The target is the hopanoid biosynthesis associated membrane protein HpnM from Acidithiobacillus.

Target sequence: MIVRERYIKVIILTATCGLISLGSAGAWAAGLATQTSALSTNQVSTPEQVISDLNTALIQSMRTGPSGTYEQRFHILYPVIRSAFNFPLISQMTLGSGWNSLNISQQNQFVQVLTKYSAANYASHFDHYAGQKFTLSPPKMAAGGDVIITSVLISHDGAKNQFAYILRKSDGQWQILNVSTDGVSNMAIEKSEFTGALKKVGFDTLMEQLKAHTANLAQSHT

Starting minibinder: MTLREELKKTLEKFVKEGAITEEKKNRILEVAKNPELDKEVEAILKAAETKGAKGVRFLLDIFVKD

Modelled complex:
């Protein structure tokens, strides 16, 4: 058990821990600062800037180091994650047809619970800085005007984890709809899990399960 | 060999190596029954081939959380 937990932490830290990447800021700046809309505007961050800001917050979370608490990391990450991800649309997508069976109060509750759950996952995993760096690839256009940004986490030992983000512009803002890690789609997993749970145990129990897991993530790093 | 049969063989190898428990294997196989996750199963199998049991443990934890 202890060996399994240490192994899981090491892999999660390698996969989810970033390097402070001048590449994130550098990719934004190296992508012709005169072309970026981050400063010129009425005043939409570019897709690259959204991911660069997320990566900066992930590095800040990791730099709280062994003396930092889960609460400090959650405080750093929650506002950035809430803004960077389109949790209302993600919630609709992960519940599929089950979304339409919910009333508005239930829909709002699911969005809030999923937002906190996602931020808790990041806060529990991005807790240790050891020289990791993020890179950003050039953006790729997808069908319907969506944008794909790839970010590679390079660990001190040279291990790499690839994060592929799908972003969509909504109400003048680019926001993340999905992240895939080394080809494993979070959206696909969450959709399978949440639609299955909604059918098997119902909405109230699903909310209890997500809140309980969120609380467990907070306790694992007290 | 089907995708699920290949996954089962790979996970059985990992159980024998002590990398995952029998319980974790069974939970992964149950989730993998959903054909909408075939791409994710393929990604795990590809990573297992190139990185071994240690290298895929994070992906297995995304797939089925402890």

All structures here are models, so every effect on binding is a prediction rather than a measurement.

The mutant L37H, K54A, F58A is strongly disfavored by the calculation. In the starting binder, Leu37 rests against the target's helical Ala188, Ile189 and Ser192, and Phe58 against Thr181 on a strand, while Lys54 has no lasting partner. The mutant finds no reliable pose, plausibly because two hydrophobic contacts are given up at once.

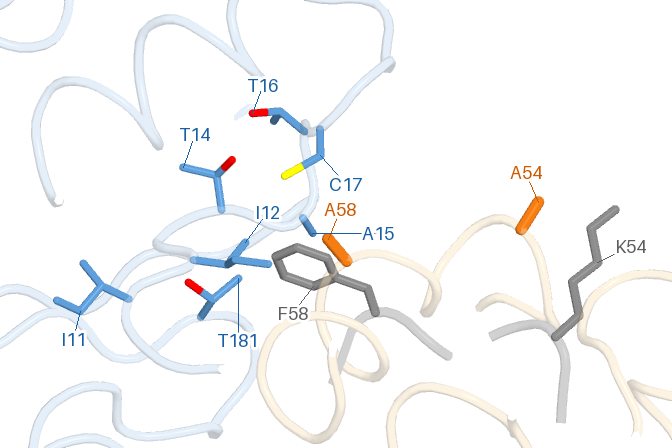
F58A and K54A with target Thr181 and residues between Ile11 and Cys17, with old side chains gray, new ones orange and the target blue. Only one of the repeated predictions is pictured each time, with dashes for its possible hydrogen bonds; a bond that most other predictions lack is treated as absent in the text.

Combining E40R, R57D and F58W underperforms badly in silico. The binder's Glu40 lies on target Val184 and Ala188 and hydrogen-bonds to the Ser185 backbone; Arg57 has no regular contact. With two charges reversed and a larger ring at 58, no dependable complex emerges, and the causes cannot be separated.

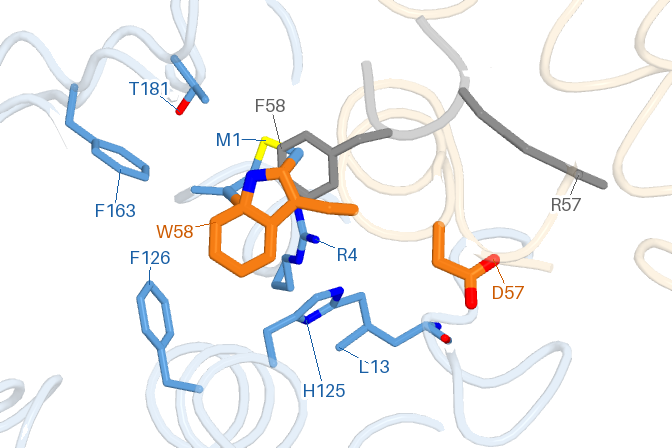
F58W and R57D with target residues including His125, Phe126, Phe163 and Thr181.

With E40D, I44V and K51P, we expect a much weaker binder. All three fall in the binder's third helix, where Ile44 grazes target Val184 and Lys51 forms a salt bridge to target Asp182. Proline removes that charge and may distort the helix, while aspartate has less reach than glutamate. The placement becomes uncertain.

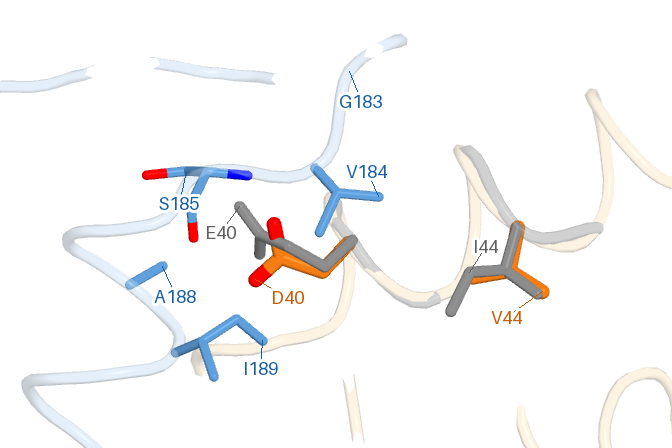
E40D and I44V laid onto the earlier pose, near target Val184, Ser185 and Ala188.

The calculation heavily disfavors L37F with E40N. These binder positions share the target surface around Ala188, and again no convincing pose results. A rigid ring may fit poorly where leucine sat, or asparagine may fall short of the Ser185 backbone.

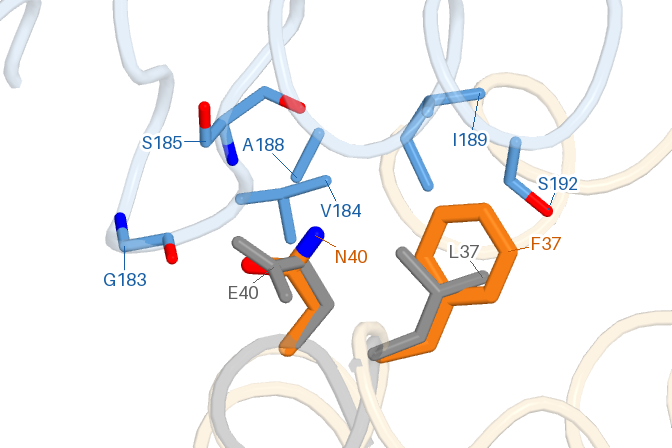
E40N and L37F laid onto the earlier pose, beside target Val184, Ser185, Ala188, Ile189 and Ser192.

The pair A53R, D61Q outperforms the starting design in silico. Neither binder position, 53 in a loop or 61 in the fourth helix, touches the target consistently before or after. The pose shifts and the binder becomes more positive, but direct contacts do not explain the gain. This mutant becomes the template, the basis for further mutations.

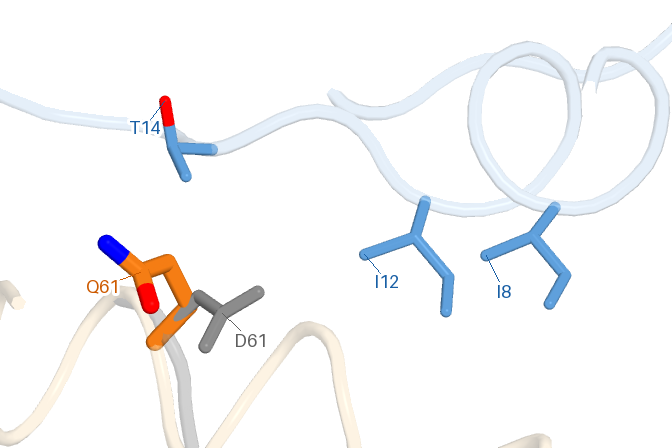
D61Q with target Ile8, Ile12 and Thr14.

E40H with K51R is expected to bind far more weakly than the template. The binder's Arg51 keeps lysine's hydrogen bond to the target's Lys160 backbone and its salt bridge to Asp182. His40 spreads over target Val184, Ser185, Ala188 and Ile189 but lacks glutamate's hydrogen bond. In the shifted pose, binder Ala43 leaves Gly183 and binder Lys65 pairs with Glu190. Broader contact need not mean a better fit.

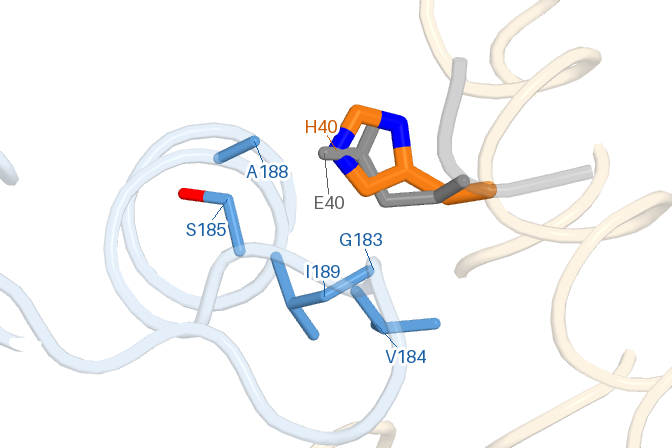
E40H against target Val184, Ser185, Ala188 and Ile189.

Introducing L37D, K51Q and R57E gives a mutant that underperforms severely in silico and has no trustworthy pose. Aspartate puts a charge where leucine met target Ala188 and Ile189, and glutamine cannot form a salt bridge with Asp182. Either could be costly, as could the overall move toward negative charge.

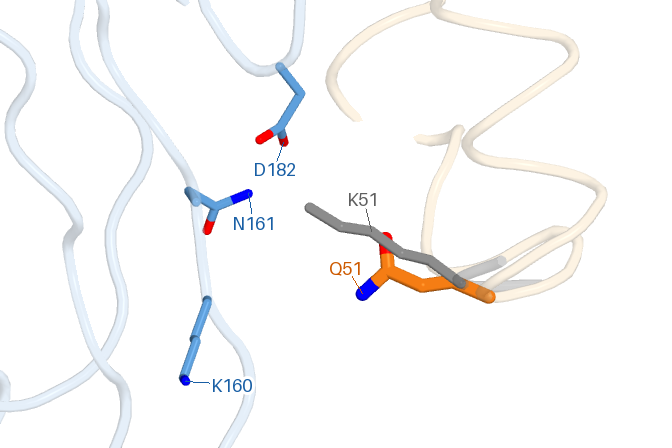
K51Q laid onto the earlier pose, near target Lys160, Asn161 and Asp182.

The set I44F, R57P, K65F is favored by the calculation. In the binder's tail, Lys65 only brushed target Tyr117, whereas Phe65 settles against Glu193, Phe194, Leu206, Gln209 and Leu210, with a backbone hydrogen bond to Glu193. Burying a ring among these helical, partly hydrophobic residues is the likeliest benefit, since binder Phe44 merely grazes Val184 and Pro57 His125, although no mutant isolates it. As the pose moves, binder Val31 reaches Glu193, Glu40 loses its hydrogen bond, and Leu59 loosens from Thr181 and Asp182. All three mutations enter the template.

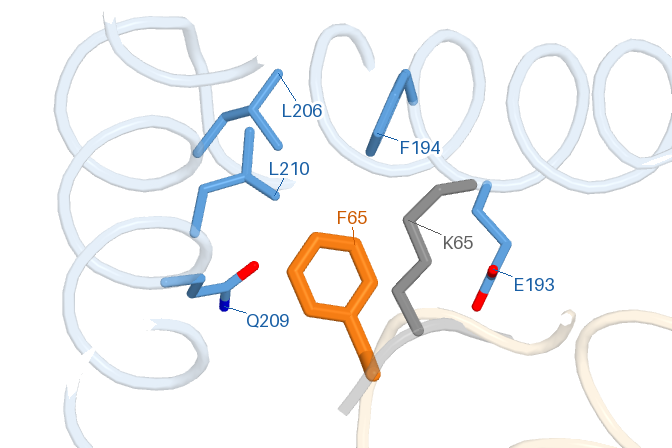
K65F with target Glu193, Phe194, Leu206, Gln209 and Leu210, the old binder laid onto the new pose.

A much weaker binder is predicted for F44L, K54N, L59M. Leu44 skims target Val184 as phenylalanine did, but Asn54 drops lysine's contact with Asp157, and Met59 loses leucine's light touch on Asn161, Thr181, Asp182 and Val184. The binder shifts, its Phe58 trading Leu153 for Phe163 and its Ile62 leaving Asn186. These small losses may add up.

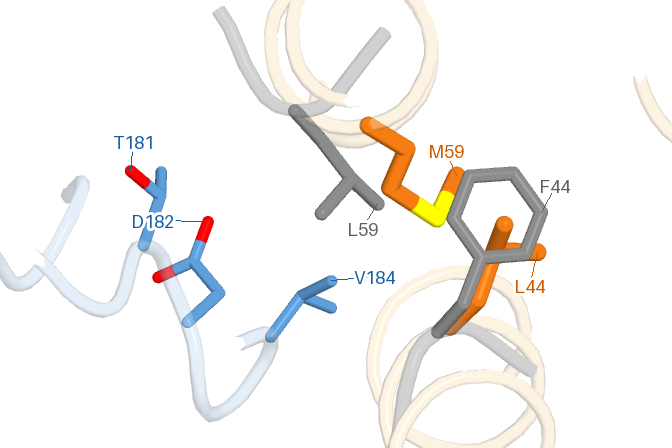
L59M and F44L near target Thr181, Asp182 and Val184.

V31L, A47V and F58H together are disfavored by the calculation. Two of them add contact: Leu31, in the second helix, extends from target Glu193 to Ile189 and Ser192, and Val47 closes on Asp182. However, Phe58 covered target His125, Phe126, Leu153 and Asn161, and His58 keeps only Phe126 and Asn161. A smaller, more polar ring probably suits this patch less well, and binder Ala43 and Lys51 also lose packing.

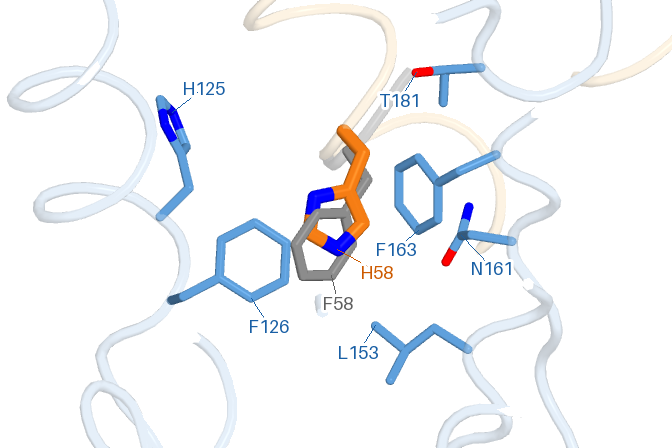
F58H among target His125, Phe126, Leu153, Asn161, Phe163 and Thr181.

In silico, L37F with L59F underperforms the template by a wide margin. Rings replace the binder leucines facing target Ile189 and Val184, and the model cannot place the mutant reliably. Bulk or shape may be the problem, and L37F is shared with an earlier mutant that also lost its pose.

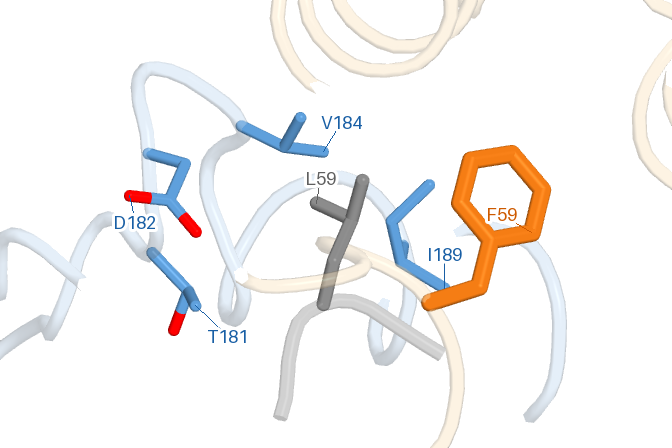
L59F laid onto the earlier pose, beside target Thr181, Asp182, Val184 and Ile189.

The mutant E23K, R53S, V56I is expected to be a stronger binder. Lys23 and Ser53 stay clear of the target, like the residues they replace, and Ile56 just reaches target Asn161 and Asp182. The benefit looks indirect: binder Arg27 gains a salt bridge to Glu193, Phe58 adds Phe163 and Leu59 regains Thr181, though Glu40, Ala43 and Lys51 give up some packing. This is the new template.

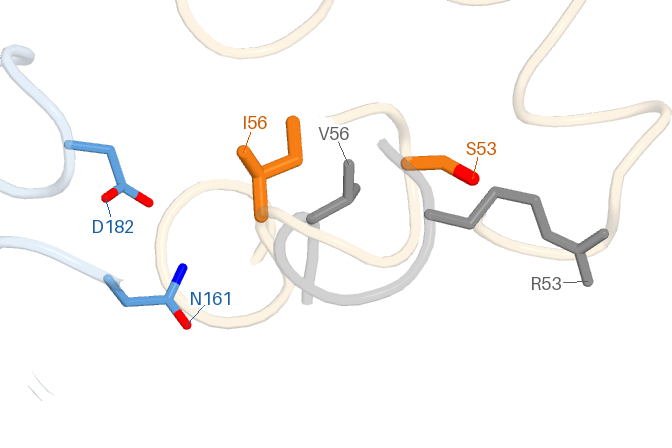
V56I and R53S with target Asn161 and Asp182.

Pairing G55H with F65K is sharply disfavored by the calculation. The binder's loop residue Gly55 made a backbone hydrogen bond to target Asn161; His55 instead leans on Ala159. Lys65 abandons phenylalanine's site on target Phe194, Gln209 and Leu210 for Tyr117. In the altered pose, binder Val64 also loses Tyr117 and its backbone bond to Glu193, so both loop and tail appear to come loose.

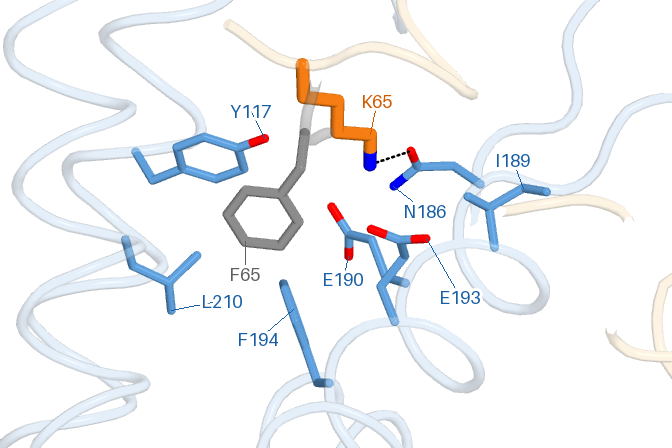
F65K with target residues including Tyr117, Glu193, Phe194 and Leu210.

L37P, L59R and V64I yield a far weaker predicted binder with no settled pose. Proline removes the leucine lying on target Ala188, Ile189 and Ser192, and arginine brings a long, charged chain to the contact with Thr181, Asp182 and Val184. Isoleucine looks milder, but may crowd valine's place against target Tyr117, Glu193 and Phe194.

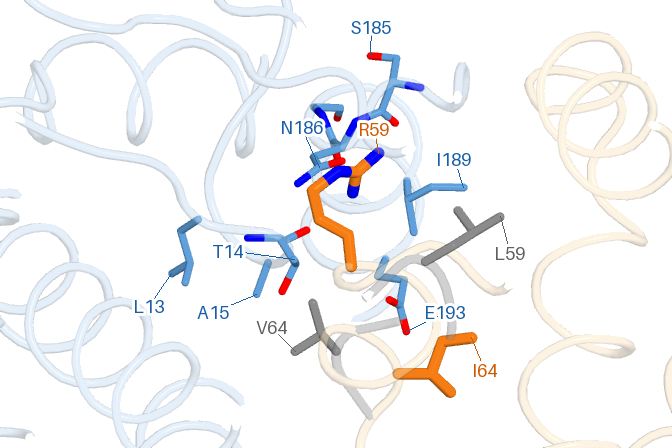
V64I and L59R laid onto the earlier pose, with target residues including Asn186, Ile189 and Glu193.

Changing the tail with V64M, F65K and D66H underperforms in silico. The pose shifts, and Met64 keeps none of valine's packing or its backbone bonds to target Glu193 and His213. Lys65 finds a salt bridge to Glu190 and a backbone bond to His213, while His66, like aspartate, only skims His213. The new polar contacts apparently do not repay the lost hydrophobic burial.

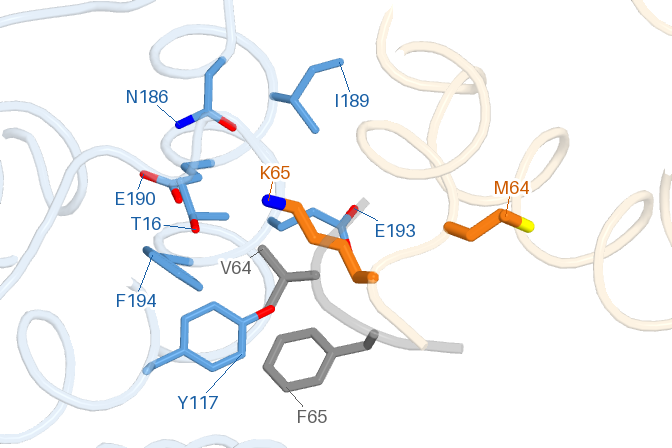
F65K and V64M with target residues including Tyr117, Glu190, Glu193 and Phe194.

The best design is therefore the template carrying E23K, I44F, A53S, V56I, R57P, D61Q and K65F. It has a confidently modeled interface and is expected to bind much more strongly than the start.

Its sequence: MTLREELKKTLEKFVKEGAITEKKKNRILEVAKNPELDKEVEAFLKAAETKGSKGIPFLLQIFVFD

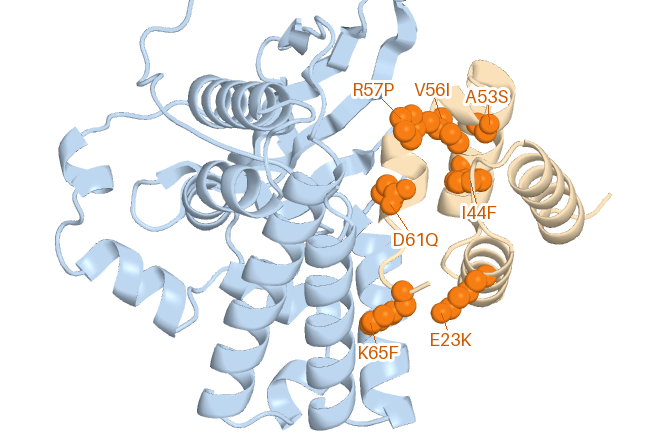
The final complex, target pale blue and binder pale orange, with side chains that differ from the start as orange spheres.

Against HpnM, the predictions favor a hydrophobic fourth helix and tail on the binder: Phe58 on target Phe126, Leu153 and Phe163; aliphatic Leu59 and Ile62 on Thr181 and Val184; Phe63 on Ile189; compact Val64 against Tyr117 and Phe194; and Phe65 on Phe194 and Leu210. Binder Leu37 and Glu40 cover the surface around Ala188 and Ile189. Polar binder groups complete the fit, with Lys51 and Arg27 pairing with Asp182 and Glu193, Asn34 and Gln61 hydrogen-bonding to Ser192 and His125, and the backbones of Gly55 and Val64 bonding to the target.

Since mutations always came in groups, individual preferences are inferences. With that caution, the predictions argue against replacing binder Leu37, Glu40, Lys51, Phe58 or Leu59, even with similar residues, and against exchanging the tail's hydrophobic side chains for longer or charged ones.